The target is a histidine phosphatase family protein from Pseudomonas, possibly just one domain of it. Its binding site combines a helical face with neighbouring strands and loops.

Target sequence: MILYVRHGQTDYNSSNLWMGSIDSPLNEKGRIQAESLATELSDVCIDKIYSSPLIRAYETASFIAEKQKKSPEIVILPGLRERCFGALEGTVKDEMDRKNLALYSDVESEGEFAERIEYSMSSIDKNGLILIVSHSAVFRCLIEKLGYSTTPPLDVIMNCQVVQLNI

The starting design was a 69-residue minibinder: QPYAEEEYPDFSIKVYVLEIQGKLFVNLIILDNDGDQLDIKFSTLTEEELEKAAKEKKFLEVIEELDDN

Backbone model:
């Protein structure tokens, strides 16, 4: 069984900013979200946690691991990092920019993004209950490009929302 | 499709249900009128509690009880 969690809130989320490769930490609300999630998950047995290298994902994963009785290993998968949005990072999100990402030469291409995610997913040991802690664009790529689905069905994942991934 | 939805003047609630190792978990998501996340609660509920809250449209009360604890 594979669970997917989007990292807790950051100040970039609360300010509606493009975040991407910026290594923004959890804000106070994000830490509360992650701690509450970790407490509720303490009654299930997670065998292994795979995390993005970005601190907001690793902090979220760390809260969850700390509440687990068996102290599961957190394995860092560099390919699970958020999409790089180049010069858009730190600017206010705009629907026109979102529709025109392919026009920005410093935004990570959909092909490169999908390829590194697919490679990372192929390296996951799927035995037992697995938790992935990652990002919104990674989630979207899994669903739209890489043939994954969710239980319950979901198109947009919120901060600290938990879903099951299926392939 | 969320399991349940509740609409209020300034926000809405979406409820998503997940079963993990025989236990029911719910994501209770509070959204503003633009669909942006205001808050999220993750909790266990019994089937009876979940069905009652859905039938009576009382997920706001469930959220308030979680905040008080």

All structures and binding effects here were predicted by computation, not measured. Every replacement was made in the binder and compared with the current lead, initially the starting design.

## Step 1: Positions 16 and 37

Tyr16Leu/Gln37Asn changed a tyrosine lying against target Pro152 and Leu154, and a loop glutamine that touched target Met158 and hydrogen-bonded to the Asn159 backbone. Predicted affinity was lower. Leu16 kept only target Pro152 and Asn37 only Met158, suggesting that the shorter side chains lacked reach.

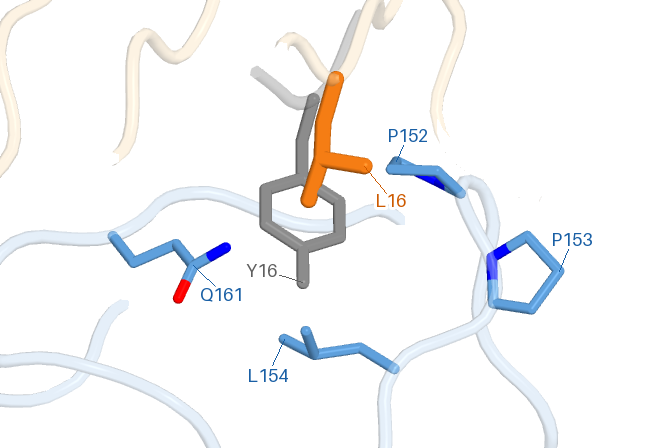
Tyr16Leu near target Pro152 and Leu154, with the old side chain gray, the new one orange and target residues blue. Throughout, dashed lines are the polar contacts of just the one model drawn; a bond that most other predictions lack is treated as absent in the text.

## Step 2: Positions 17, 37 and 38

In Val17Tyr/Gln37Val/Leu38Trp, the original valine grazed target Pro152, the glutamine bonded to target Asn159, and the leucine's backbone bonded to target Lys29. The result was a large predicted loss. The aromatics added no contacts, while Val37, lacking a polar side chain, gave up the Asn159 bond, a possible cause.

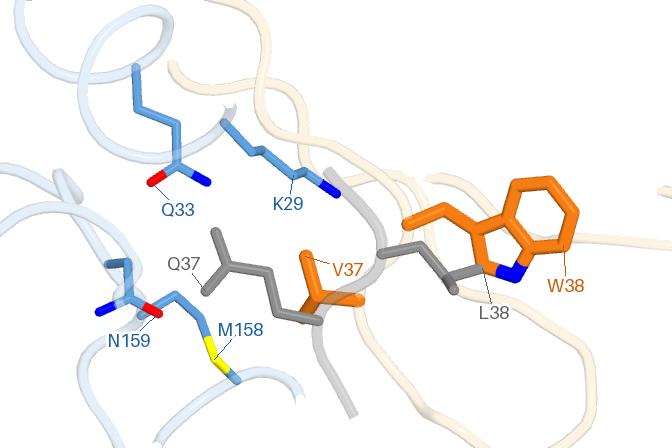
Gln37Val/Leu38Trp with target Lys29, Met158 and Asn159.

## Step 3: Positions 25 and 27

Phe25Met/Asn27Lys altered the third strand, where phenylalanine touched target Val44 and asparagine hydrogen-bonded to the target's Val162 backbone. The pair was predicted to be severely damaging. No reliable binding arrangement emerged; perhaps the long, charged lysine could not substitute for a short amide.

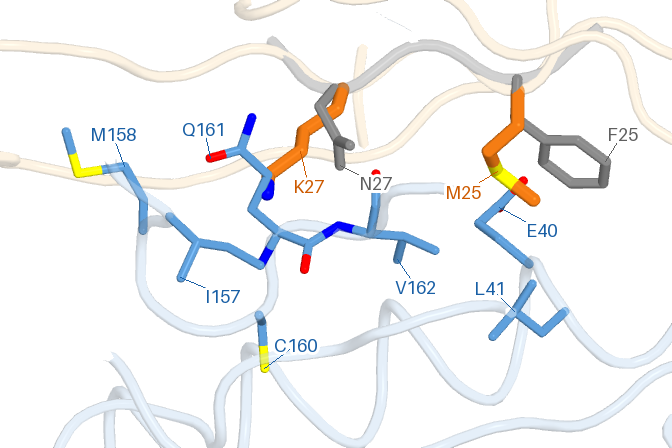
Phe25Met/Asn27Lys overlaid on the earlier pose, near target Leu41, Gln161 and Val162.

## Step 4: Positions 18 and 44

Leu18Glu/Thr44Asn replaced a leucine resting on target Val162, Val163 and Gln164, and a threonine skimming target Glu40. The changes were predicted to be tolerated, and the lead stayed. Glu18 kept target Val163 and bonded to the Gln164 backbone, while Asn44 bonded to target Glu40. These hydrogen bonds may have offset packing lost by binder Tyr16 and Ile20.

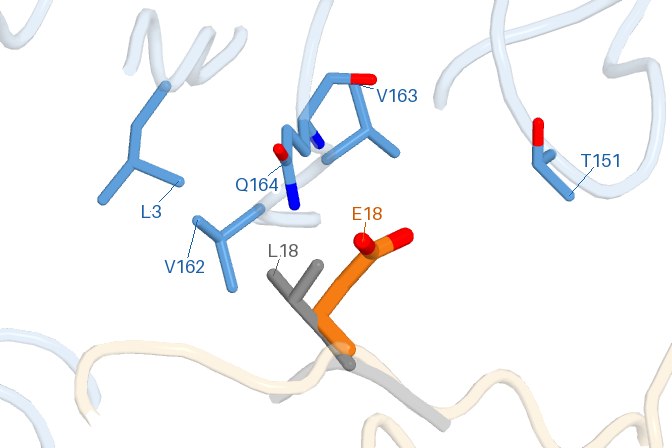
Leu18Glu beside target Val162, Val163 and Gln164.

## Step 5: Positions 23, 37 and 40

Before Lys23Tyr/Gln37Asp/Ile40Lys, the lysine touched target Asp43, the glutamine target Met158 and Asn159, and the isoleucine target Gln33, Cys160 and Gln161. The modelled interaction got much weaker. Tyr23 added target Val44, but Asp37 lost the Asn159 bond and Lys40 traded its partners for Met158. This patch probably accommodated the new charges poorly.

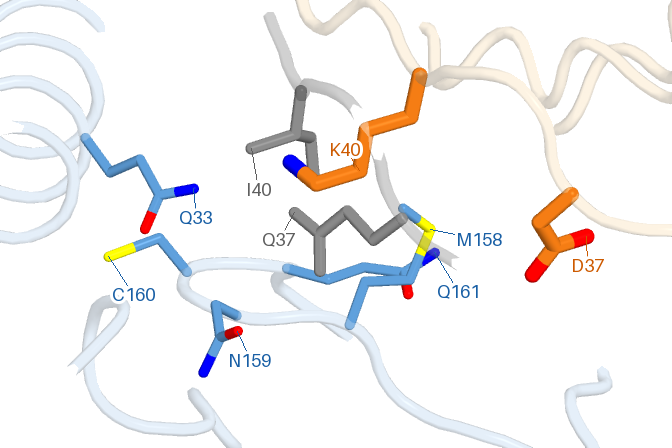
Gln37Asp/Ile40Lys among target Gln33, Met158, Asn159 and Cys160.

## Step 6: Positions 29 and 39

Ile29His/Asp39Trp exchanged an isoleucine packed against target Met158 and Gln161, and an aspartate brushing target Lys29. The predicted effect was strongly negative. His29 bonded to target Gln161 but left Met158, Trp39 found no stable partner, and binder Gln37 lost its hydrogen bond. The new polar contact apparently could not compensate.

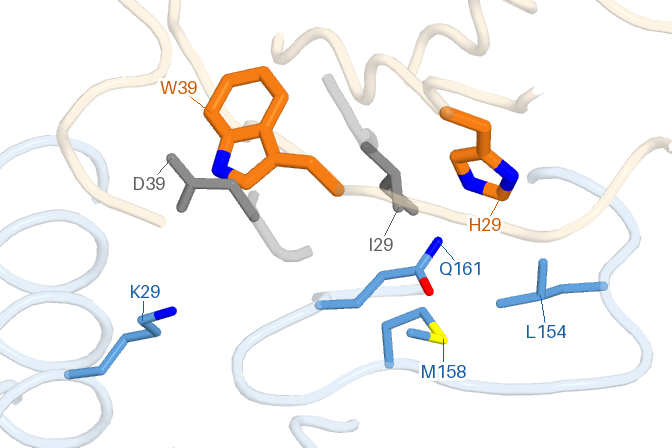
Ile29His/Asp39Trp with target Lys29, Met158 and Gln161.

## Step 7: Positions 18, 21 and 68

Leu18Val/Gln21Asp/Asp68Ser involved the leucine on target Val162 through Gln164, a glutamine touching target Val44 and Leu129 and bonding to the Cys45 backbone, and an aspartate without lasting target contact. Predicted affinity was higher, and this became the current lead.

Val18 kept only target Val163, Asp21 made glancing contacts, and Ser68 stayed free. However, binder Phe25 now met target Glu40 and Leu41, and binder Phe42 reached Ser36. Smaller side chains may have let the binder settle against the helix, although similar contacts brought no predicted gain in step 4.

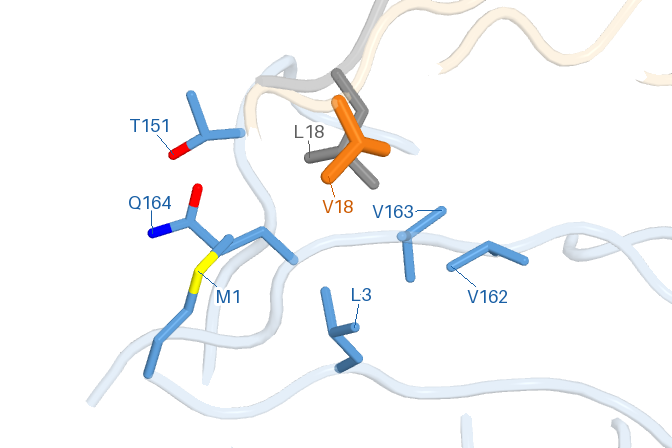
Leu18Val facing target Val162, Val163 and Gln164.

## Step 8: Positions 16 and 19

Tyr16Arg/Glu19Gln replaced the tyrosine on target Leu154 and a glutamate just reaching target Met1. Predicted affinity fell sharply. The binder could no longer be placed with confidence, plausibly because charged arginine suited the nonpolar leucine poorly.

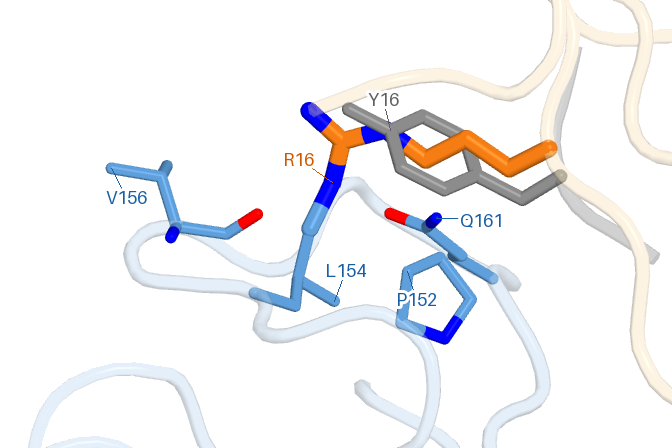
Tyr16Arg near target Pro152, Leu154 and Val156.

## Step 9: Positions 21 and 25

With Asp21Phe/Phe25Met, the outgoing aspartate skimmed target Val44 and Cys45, and the outgoing phenylalanine lay on target Glu40 and Leu41. The modelled interaction was about as strong, so the lead was kept. Phe21 reached target Met1 and Leu129, while Met25 preserved the helix contacts and added Val162. Methionine thus seemed an adequate hydrophobic substitute, casting suspicion on Asn27Lys in step 3.

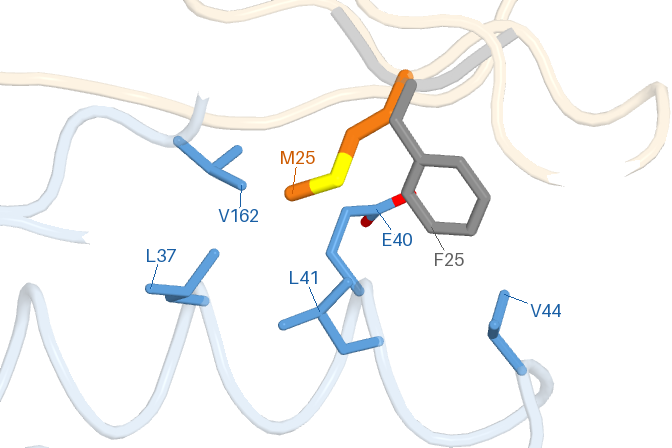
Phe25Met with target Glu40, Leu41 and Val162.

## Step 10: Positions 16, 38 and 42

Tyr16Gln/Leu38Tyr/Phe42Tyr changed the tyrosine on target Leu154, the leucine backbone-bonded to target Lys29, and a phenylalanine against target Ser36, Leu37, Glu40 and Cys160. A large predicted loss followed. Tyr38 kept the backbone bond and Tyr42 bonded to the target's Cys160 backbone, but Gln16 only brushed its neighbours, and binder Thr44 lost its backbone bond to target Glu40. Losing the ring at position 16 may again have mattered.

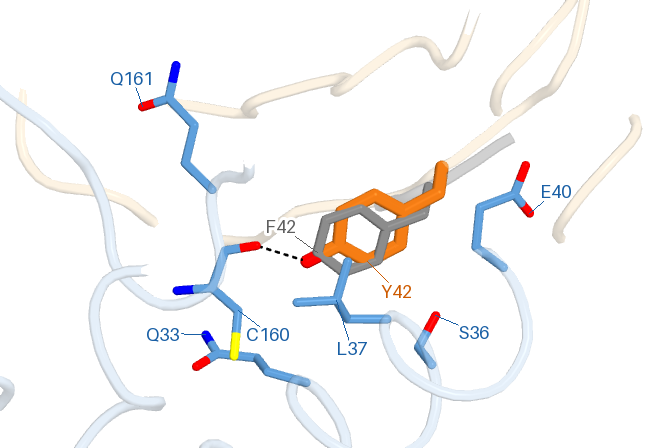
Phe42Tyr beside target Ser36, Leu37, Glu40 and Cys160.

## Step 11: Positions 27, 40 and 42

Asn27Ala/Ile40Leu/Phe42Leu removed the amide bonded to target Val162, the isoleucine on target Gln33, Cys160 and Gln161, and the ring against the target helix. The predicted effect was heavily negative. No dependable pose remained. Alanine cannot form the side-chain hydrogen bond, though reshaping the hydrophobic pair could also have contributed.

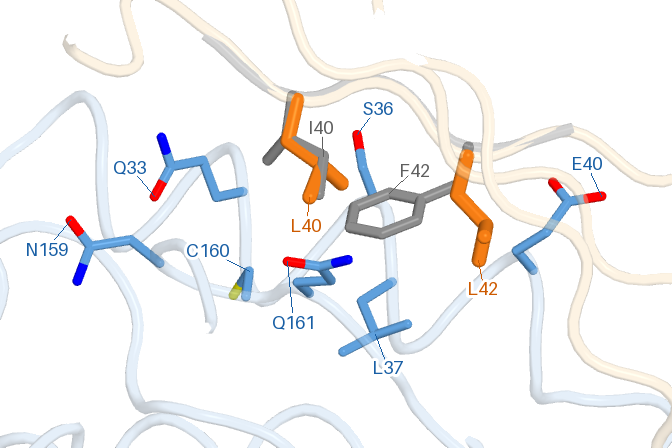
Ile40Leu/Phe42Leu overlaid on the earlier pose, near target Gln33, Leu37 and Cys160.

## Step 12: Positions 27 and 39

Asn27Met/Asp39Glu replaced the same asparagine and an aspartate at the fringe of target Lys29 and Gln33. The modelled interaction got far weaker. Again the binder's placement was uncertain. Because Asp39Glu was conservative, the missing amide bond to target Val162 was the likelier cause.

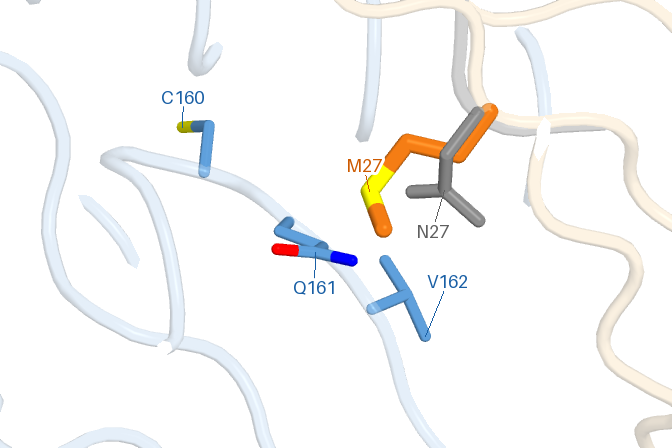
Asn27Met overlaid on the earlier pose, near target Cys160, Gln161 and Val162.

## Step 13: Positions 18 and 43

Val18Leu/Ser43Val changed the valine on target Val163 and a serine grazing target Glu40. Predicted affinity was much lower. Leu18 recovered target Val162 and Gln164, and Val43 remained marginal, so the contacts did not explain the loss. Together with step 7, it hinted that valine fitted position 18 better than leucine.

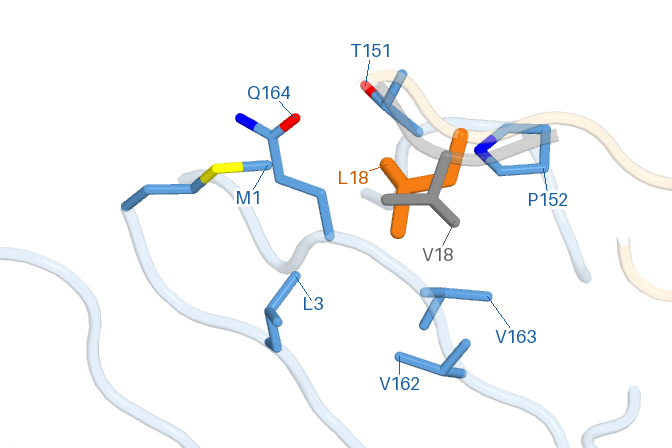
Val18Leu against target Val162, Val163 and Gln164.

## Step 14: Positions 29, 31 and 37

Ile29Arg/Leu31Phe/Gln37Glu altered three neighbours of target Met158; the isoleucine also touched target Gln161, and the glutamine bonded to Asn159. The combination was predicted to be damaging. Arg29 took over the bond to target Asn159, Glu37 bonded through its backbone to target Lys29, and Phe31 stayed peripheral. Binder Asn27 lost its hydrogen bond and binder Ile40 left target Cys160 and Gln161, which probably outweighed the additions.

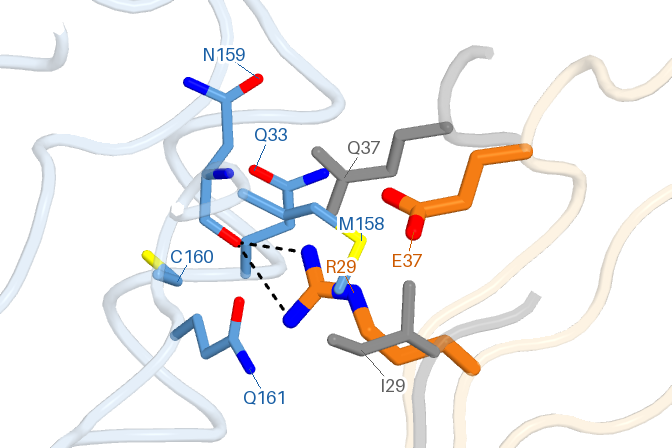
Ile29Arg/Gln37Glu around target Met158, Asn159 and Gln161.

## Step 15: Positions 19 and 23

Glu19Pro/Lys23Tyr replaced residues in faint contact with target Met1 and Asp43, respectively. Predicted affinity was essentially unchanged, and neither replacement was kept. Pro19 brushed target Met1, Thr151 and Gln164, Tyr23 had no steady partner, and binder Asn27 added packing against target Gln161 and Val162. Both replaced positions seemed peripheral.

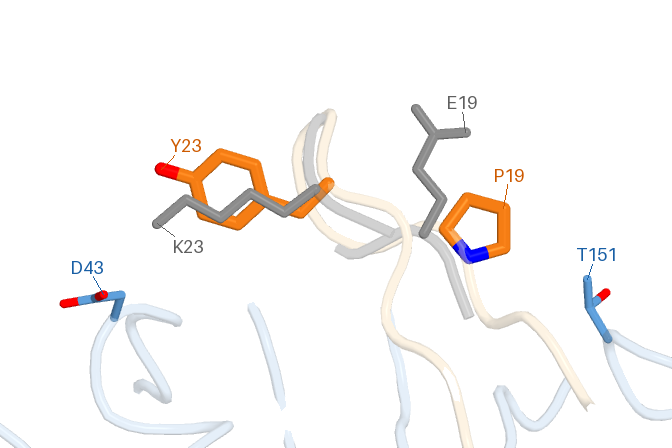
Glu19Pro/Lys23Tyr with target Asp43 and Thr151.

## Step 16: Positions 19 and 66

Glu19Pro/Leu66Ile changed the glutamate near target Met1 and a helical leucine with no persistent target contact. The pair was predicted to be advantageous and became the current lead. Pro19 made the same light contacts as in step 15, Ile66 made none that lasted, and binder Asn27 regained target Gln161. The contacts left the gain unexplained; an effect on the binder's own fold was possible.

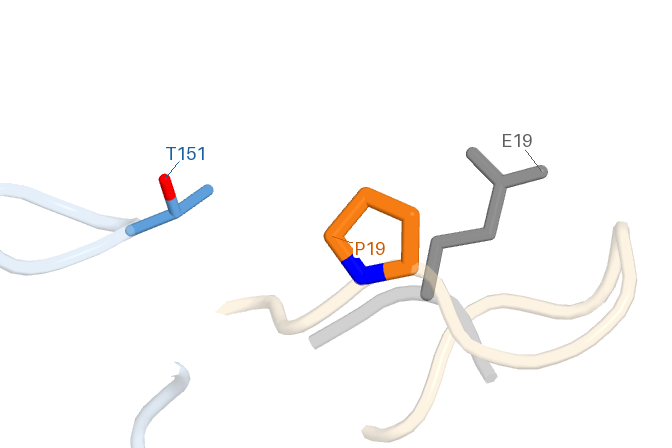
Glu19Pro near target Thr151.

## What the target wants

The best design came from step 16 and carried Leu18Val/Glu19Pro/Gln21Asp/Leu66Ile/Asp68Ser. Its interface was modelled with confidence, and its predicted affinity was far higher than at the start.

Final sequence: QPYAEEEYPDFSIKVYVVPIDGKLFVNLIILDNDGDQLDIKFSTLTEEELEKAAKEKKFLEVIEEIDSN

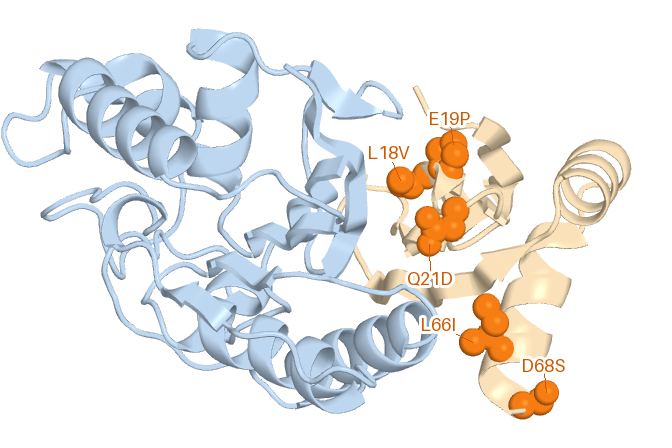
The final complex, with the target pale blue, the binder pale orange and side chains differing from the start as orange spheres.

The predictions favored hydrophobic packing around well-placed amides, although replacements always came in groups, leaving individual roles inferred. Binder Asn27 bonded to the target's Val162 backbone, and binder Gln37 to the Asn159 backbone. Every variant replacing either lost predicted affinity, and those replacing Asn27 also lacked a credible pose.

Around these, the predictions favored an aromatic Tyr16 on target Pro152 and Leu154, a compact Val18 on target Val163, Ile29 on target Met158 and Gln161, and Ile40 on target Cys160. Phe42 and a hydrophobic residue at 25, phenylalanine or methionine, covered the target helix. Binder Ile20 met target Leu3 and Val44, while the backbones of binder Leu38 and Thr44 bonded to target Lys29 and Glu40.

The predictions argued against charged or polar substitutes at binder positions 16, 29 and 40, and against bulky aromatics at 38 and 39. Extra contacts alone did not ensure a predicted gain.